# Reshaping a minibinder's interface with an excisionase family protein

The binder covers a surface built around one helix of its target, an excisionase family DNA-binding protein from Bacillales. That helix exposes a tyrosine, an isoleucine and small polar side chains, while lysines on and around it supply positive charge.

Target sequence: MEQGILLQRPEVDSLIRPELPPTLDVLDAAQYLKVSKYTVINRIKEGKLPAYKQGKYWRIKREWLLKYEESLGPKESNTK

Starting minibinder, 79 residues: SSPEMEKIMQAAVEESARNTAKNHPEVSVETAMKAIEQIARGKNIEKVLANYPQLSESAKDLIVEEADDVEDAMEKAQQ

Predicted complex (target, then binder):
Amino acid sequence: MEQGILLQRPEVDSLIRPELPPTLDVLDAAQYLKVSKYTVINRIKEGKLPAYKQGKYWRIKREWLLKYEESLGPKESNTK
Amino acid sequence: SSPEMEKIMQAAVEESARNTAKNHPEVSVETAMKAIEQIARGKNIEKVLANYPQLSESAKDLIVEEADDVEDAMEKAQQ
Repeated sequence: MEQGILLQRPEVDSLIRPELPPTLDVLDAAQYLKVSKYTVINRIKEGKLPAYKQGKYWRIKREWLLKYEESLGPKESNTK
Repeated sequence: SSPEMEKIMQAAVEESARNTAKNHPEVSVETAMKAIEQIARGKNIEKVLANYPQLSESAKDLIVEEADDVEDAMEKAQQ
């Protein structure tokens, strides 16, 4: 019963989702949301995902990404 | 949208397209202008780029970056 937790949890578990950095680039956000980098850029330009430019690169605060994800809901892609 | 802002938009798009074609000679200035302008005007990037499946990923990335530069220029011109 509790001894079923004998399964080792090596710290190098490739299935563990990476912890989000405080500030993400477009690729980090795309990996988290499981969309293309161009989808992320689209959401930024549409004003739906807050971001700021650092040089030529978009930067997204972790809190902005998490809030955006909450706003999607399970049916966002079908609602249009 | 004033005539002056449209003139600034077109000049910025042309400059950005020439830079794209300089770095990616396989991309015509005309193709780059069309893609950059559509993206800079807010069209969906994936849908725009779907019309250019022959472009390399690096060419597509530069087109998107150049479109962002056009948008920045337009914002500054309005200030």

All structures and binding outcomes described here come from computational prediction, and none is measured.

At the start, Ile45, Glu46 and Leu49 of binder helix 3 and Val64 of helix 4 surround target Tyr38. Binder Asn44, in the loop before helix 3, hydrogen bonds to target Asn42, and acidic residues along helix 4 pair with target Lys37, Lys45, Lys53 and Lys56. Each variant makes its swaps in the incumbent, the best binder so far.

## 1. Positions 57, 65 and 68

Swapping glutamate 57 to lysine, glutamate 65 to aspartate and aspartate 68 to threonine is expected to reduce affinity. Glu57 and Asp68 originally form salt bridges with target Lys37 and Lys45, respectively, and Glu65 rests against target Lys56. Losing negative charge beside lysines is a plausible cost, but the variant cannot be placed reliably and no swap is isolated.

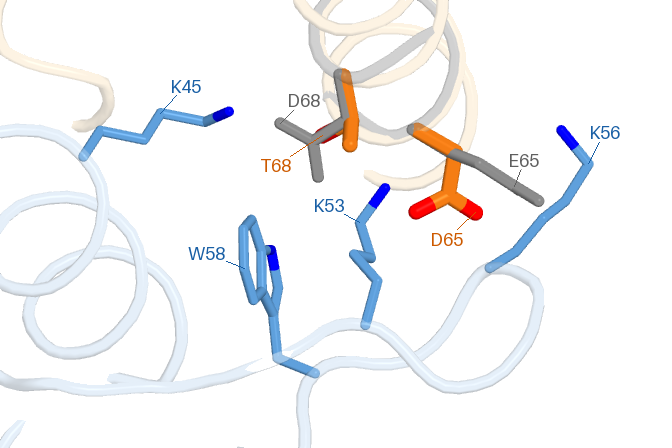
Aspartate 68 to threonine and glutamate 65 to aspartate, overlaid on the earlier pose, with old side chains gray, new ones orange and target Lys45, Lys53, Lys56 and Trp58 blue. Each close-up shows one of several predicted models, with close polar atoms joined by dashes; the text counts only contacts that most of the models share.

## 2. Position 46

With glutamate 46 to isoleucine, the modelled interaction gets much stronger. This helix 3 position gives up hydrogen bonds to target Ser36 and Thr39 but stays nestled against Tyr38 and Thr39. A branched hydrocarbon probably suits the spot better than a carboxylate, which is costly to pull out of water. Although binder Glu57 and Asp68 lose their salt bridges, this variant becomes the incumbent.

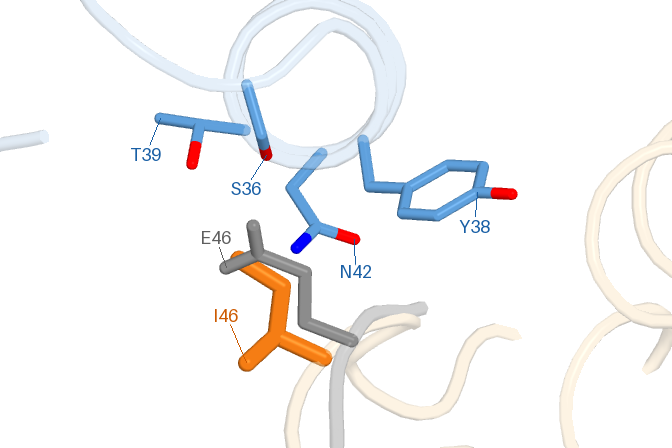
Glutamate 46 to isoleucine, beside target Ser36, Tyr38, Thr39 and Asn42.

## 3. Position 71

Glutamate 71 to leucine is predicted to diminish binding. The glutamate, on helix 4, forms a salt bridge with target Lys45, whereas leucine finds no lasting partner. The charge appears useful, and Glu71 stays.

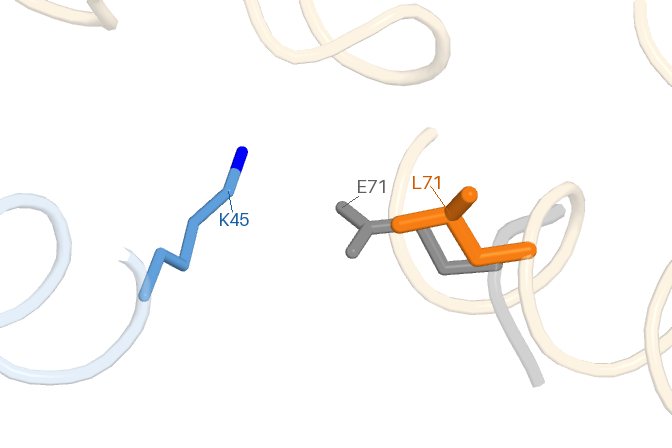
Glutamate 71 to leucine, with target Lys45.

## 4. Position 24

Changing histidine 24 to asparagine leaves predicted binding about the same. Neither side chain engages the target from this binder loop, and the incumbent keeps its histidine.

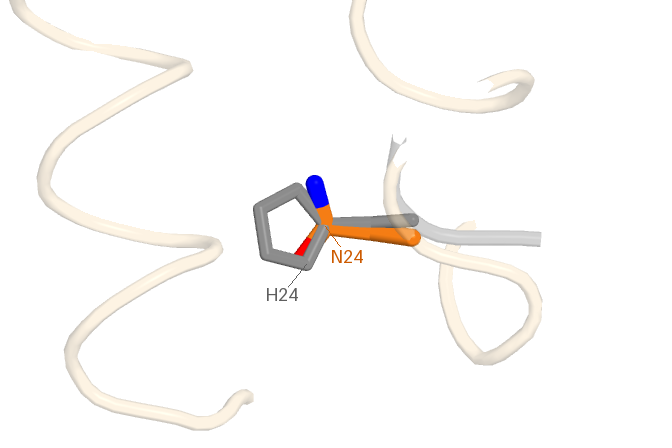
Histidine 24 to asparagine, with no target residue near enough to draw.

## 5. Positions 14, 46 and 47

This variant combines glutamate 14 to leucine, isoleucine 46 to glutamate and lysine 47 to threonine, and the modelled interaction gets weaker. Positions 14 and 47 make no persistent contact before or after. Glu46 recovers its hydrogen bonds to target Ser36 and Thr39, yet variant 2 suggests that its return is the likeliest cost. None of the swaps is kept.

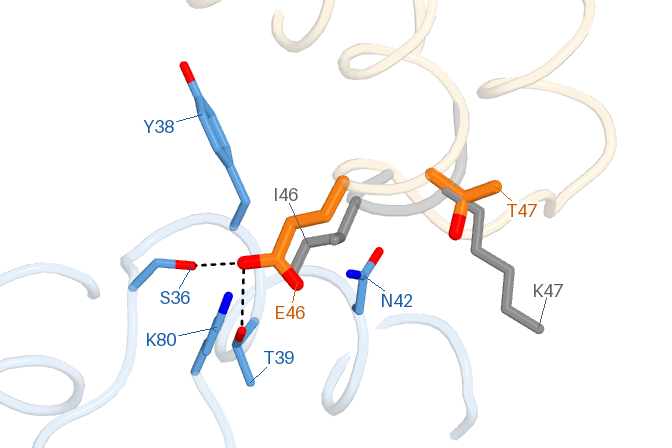
Isoleucine 46 to glutamate and lysine 47 to threonine, with target Ser36, Tyr38, Thr39, Asn42 and Lys80.

## 6. Positions 45, 46 and 72

Together, isoleucine 45 to leucine, isoleucine 46 to glutamate and aspartate 72 to glutamate are expected to reduce affinity sharply. Leu45 still lies against target Tyr38, Ile41 and Asn42, and Glu72 still pairs with target Lys53. However, target Tyr38 loses its contact with binder position 46 and its backbone hydrogen bond with binder Asp61. A poorer fit around the tyrosine may outweigh the salt bridges that binder Glu57 and Asp68 regain. The incumbent stands.

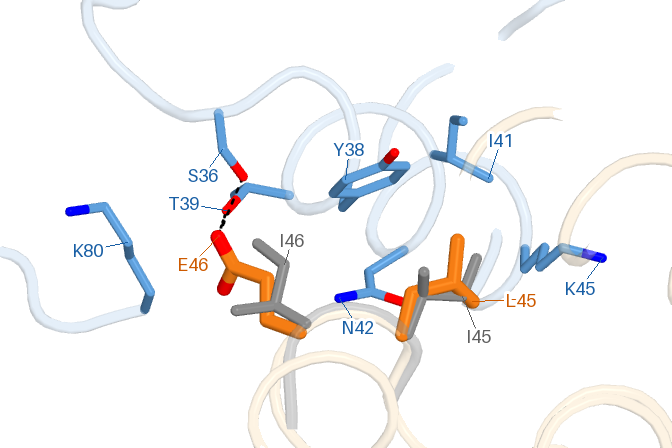
Isoleucine 45 to leucine and isoleucine 46 to glutamate near target Tyr38, Thr39, Ile41 and Asn42, with the old binder overlaid on the new pose.

## 7. Position 9

Methionine 9 to phenylalanine makes little difference to expected affinity and is not adopted. Neither residue holds a contact with the target from helix 1. Binder Ile46 loses touch with target Thr39, at no evident cost.

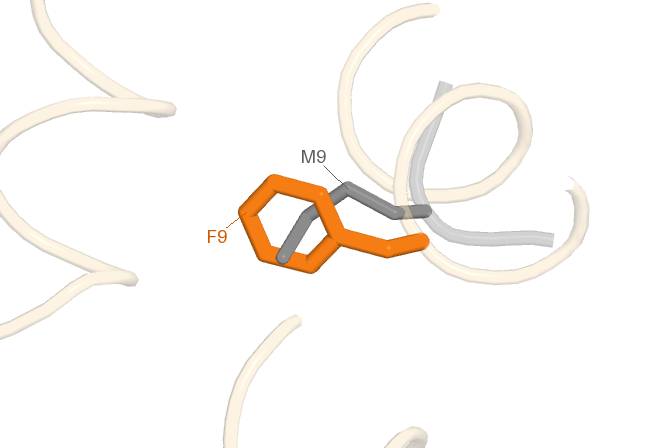
Methionine 9 to phenylalanine, with no target residue close enough to show.

## 8. Position 61

Aspartate 61 to valine is predicted to diminish binding greatly. From helix 4, the aspartate makes a salt bridge with target Lys37 and hydrogen bonds with Tyr38. Valine's side chain can do neither, which may explain why the binder's placement becomes uncertain. Asp61 is retained.

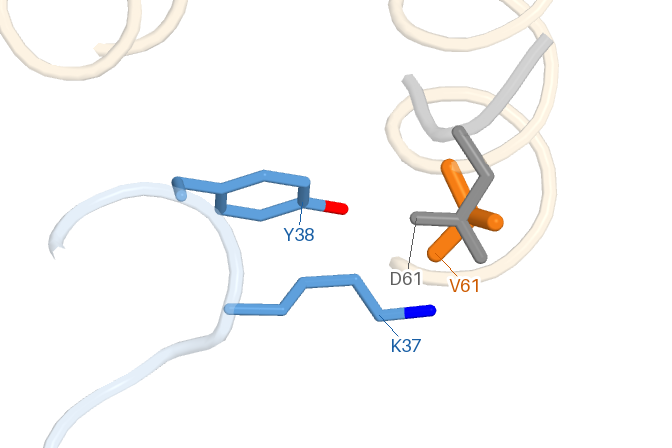
Aspartate 61 to valine, beside target Lys37 and Tyr38.

## 9. Positions 5, 46 and 62

After swapping methionine 5 to leucine, isoleucine 46 to glutamate and leucine 62 to glutamine, the modelled interaction gets much weaker. Glu46 again hydrogen bonds to target Ser36 and Thr39 but lacks isoleucine's contact with Tyr38. Positions 5 and 62 do not engage the target, though they could affect the binder's own fold. The incumbent is unchanged.

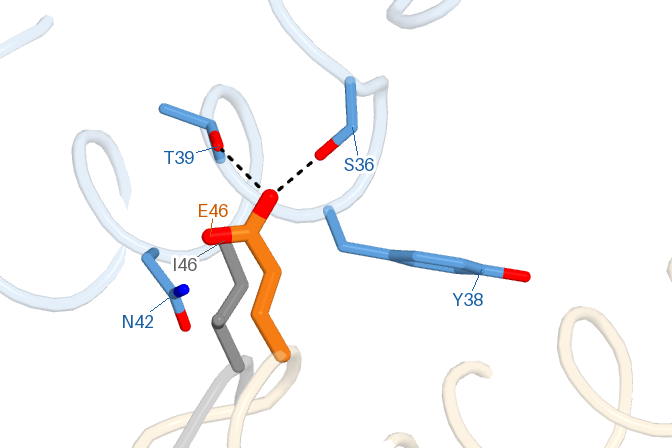
Isoleucine 46 to glutamate, among target Ser36, Tyr38, Thr39 and Asn42.

## 10. Positions 9, 18 and 47

Methionine 9 to phenylalanine, arginine 18 to lysine and lysine 47 to aspartate are together expected to enhance affinity greatly. On helix 3, Lys47 has no stable partner, whereas Asp47 forms a salt bridge with Lys80, the last residue of the target chain. Binder Asn44 now hydrogen bonds to that lysine's backbone, Ile46 leans against the same residue, and Glu57 regains target Lys37.

The charge reversal is the most plausible cause, since the helix 1 swaps make no target contact and Phe9 alone changes little, but it is never tested by itself. All three swaps join Ile46 in the new incumbent.

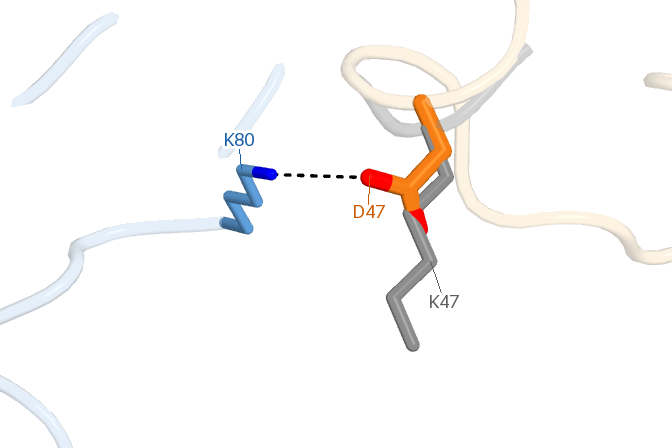
Lysine 47 to aspartate, with target Lys80.

## 11. Positions 30, 46 and 47

Combining glutamate 30 to aspartate, isoleucine 46 to glutamate and aspartate 47 to threonine is predicted to diminish binding substantially. Target Lys80 loses its salt bridge to position 47, its contact with position 46 and its hydrogen bond to binder Asn44. Glu46 also misses target Tyr38. These losses probably matter more than position 30, which lies outside the interface on helix 2. The variant is dropped.

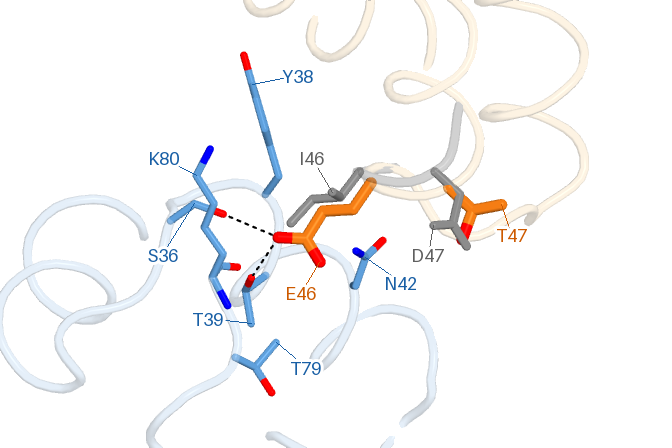
Isoleucine 46 to glutamate and aspartate 47 to threonine, near target Ser36, Tyr38, Thr39 and Lys80.

## 12. Position 68

Aspartate 68 to tyrosine makes the modelled interaction far weaker. In the incumbent, this helix 4 aspartate pairs with target Lys53. Tyrosine removes the charge and adds bulk, and either could be responsible, since the variant has no dependable docked arrangement to inspect. Asp68 remains.

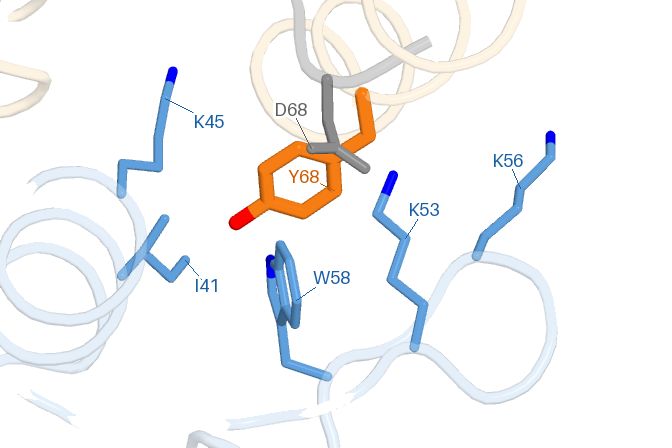
Aspartate 68 to tyrosine, with target Ile41, Lys45, Lys53, Lys56 and Trp58.

## 13. Position 64

Valine 64 to leucine is expected to reduce affinity markedly. Both residues touch target Tyr38, but with leucine, binder Glu57 loses its salt bridge to target Lys37 and Asp61 its backbone hydrogen bond with the tyrosine. The longer side chain may nudge helix 4 out of position, showing how a conservative swap can disturb its neighbours. Val64 stays.

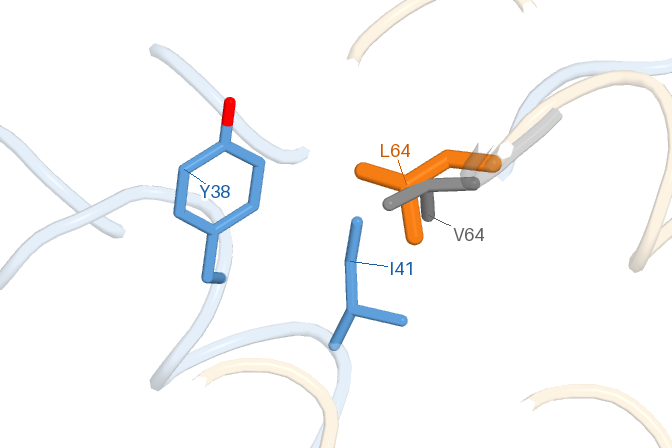
Valine 64 to leucine, beside target Tyr38 and Ile41.

## 14. Positions 9, 46 and 47

With phenylalanine 9 to methionine, isoleucine 46 to glutamate and aspartate 47 to lysine, the modelled interaction gets much weaker. Position 9 stays out of contact, and Glu46 recovers its hydrogen bonds, but positions 46 and 47 both release target Lys80, which Lys47 may repel. Hydrogen bonds from binder Asn44 to that target lysine and from Glu57 to target Tyr38 also disappear. The incumbent holds.

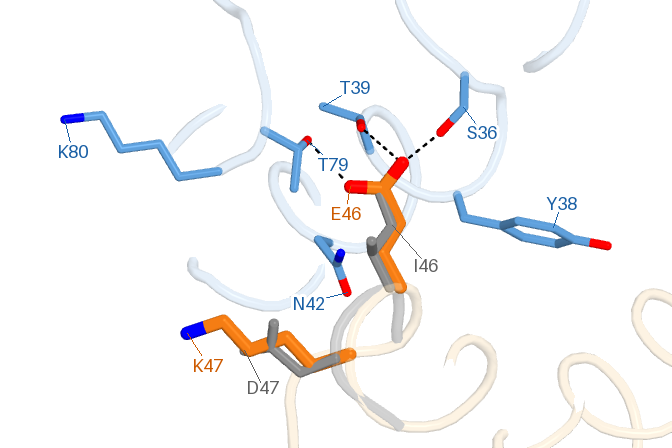
Isoleucine 46 to glutamate and aspartate 47 to lysine, near target Ser36, Tyr38, Thr39 and Lys80.

## 15. Positions 45, 68 and 72

Isoleucine 45 to histidine, aspartate 68 to tryptophan and aspartate 72 to tryptophan are predicted to diminish binding severely. In the incumbent, Ile45 fits against target Tyr38, Ile41, Asn42 and Lys45, and both aspartates pair with target Lys53. The rings plausibly spoil both shape and charge matching, though the variant's position is too uncertain to tell. It is set aside.

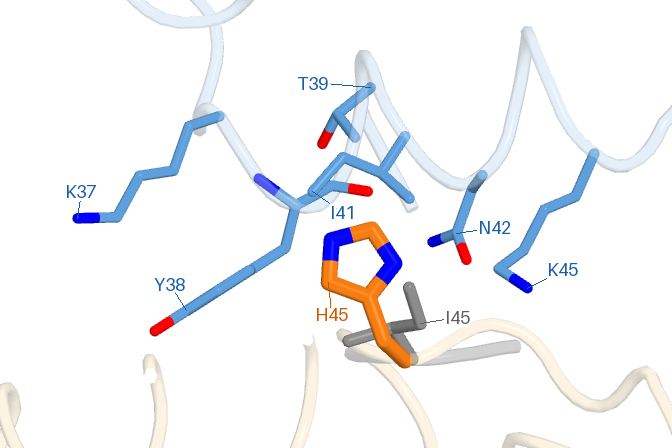
Isoleucine 45 to histidine, overlaid on the earlier pose near target Tyr38, Ile41, Asn42 and Lys45.

## 16. Positions 45, 47 and 68

Swapping isoleucine 45 to proline, aspartate 47 to glutamate and aspartate 68 to glutamate is expected to reduce affinity greatly. Proline lacks an amide hydrogen, so it may break the backbone hydrogen bond between position 45 and target Asn42. The longer acids might also pair less well with target Lys80 and Lys53. No trustworthy arrangement emerges to test either idea, and nothing is carried forward.

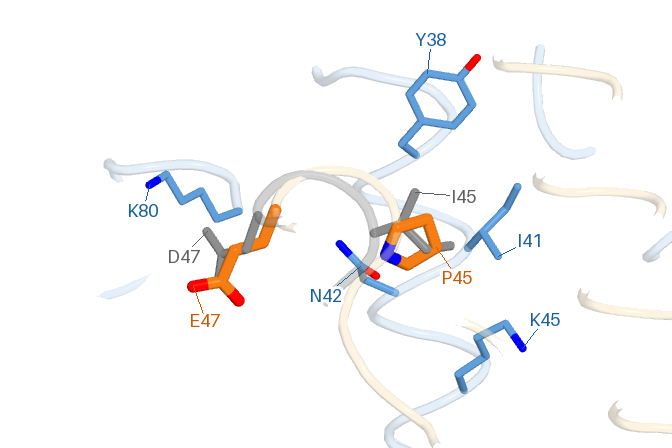
Isoleucine 45 to proline and aspartate 47 to glutamate, overlaid on the earlier pose with target Tyr38, Ile41, Asn42, Lys45 and Lys80.

## 17. Position 44

Asparagine 44 to serine leaves the modelled interaction far weaker. Serine preserves the hydrogen bond to target Asn42 but loses asparagine's hold on Lys80, and binder Ile46 and Asp47 let go of that lysine too. Binder Asp68 gains a salt bridge to target Lys45 without making up the difference. Serine seems too short to secure the target's tail, and Asn44 stays.

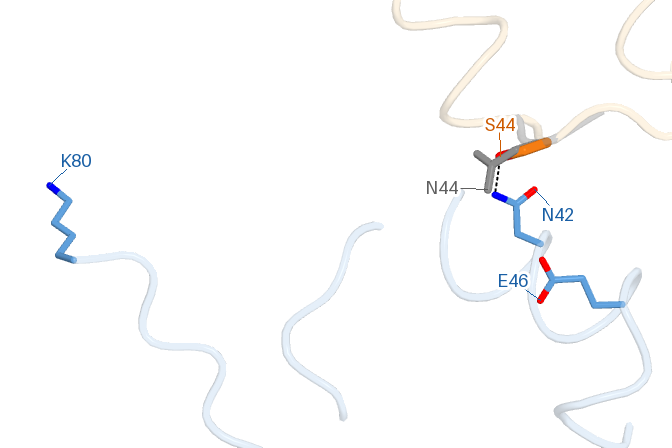
Asparagine 44 to serine, with target Asn42, Glu46 and Lys80.

## What this target wants from a binder

The best design is variant 10, which carries methionine 9 to phenylalanine, arginine 18 to lysine, glutamate 46 to isoleucine and lysine 47 to aspartate. It is predicted to bind far more strongly than the start, and its interface is modelled with confidence.

Final sequence: SSPEMEKIFQAAVEESAKNTAKNHPEVSVETAMKAIEQIARGKNIIDVLANYPQLSESAKDLIVEEADDVEDAMEKAQQ

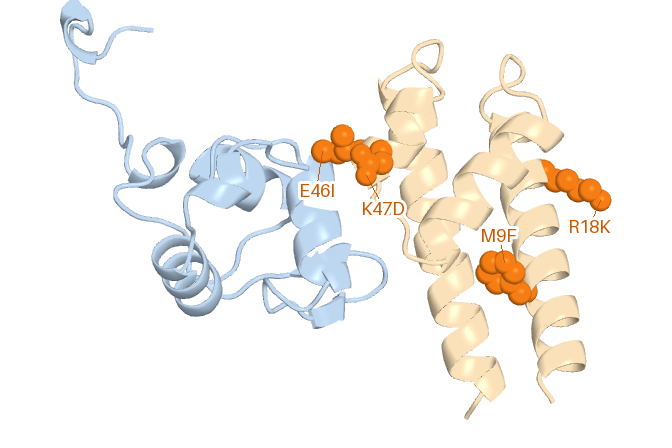
The final complex, with the target pale blue, the binder pale orange and side chains that differ from the start as orange spheres.

The predictions favor a closely fitted nonpolar patch around target Tyr38, made of binder Ile45, Ile46, Leu49 and Val64. Beside it, they favor asparagine at 44 and aspartate at 47, which appear to work with Ile46 to hold target Lys80. Along helix 4 they favor acids facing the target's lysines: Glu57 and Asp61 for Lys37, Asp68 and Asp72 for Lys53, Asp69 for Lys56 and Glu71 for Lys45. Single swaps support the choices at 44, 46, 61, 64, 68 and 71, while the rest are inferred from contacts or combined swaps.

The predictions argue against glutamate at 46 despite its hydrogen bonds, against shortening 44 to serine or lengthening 64 to leucine, and against trading the lysine-facing acids for nonpolar or aromatic side chains.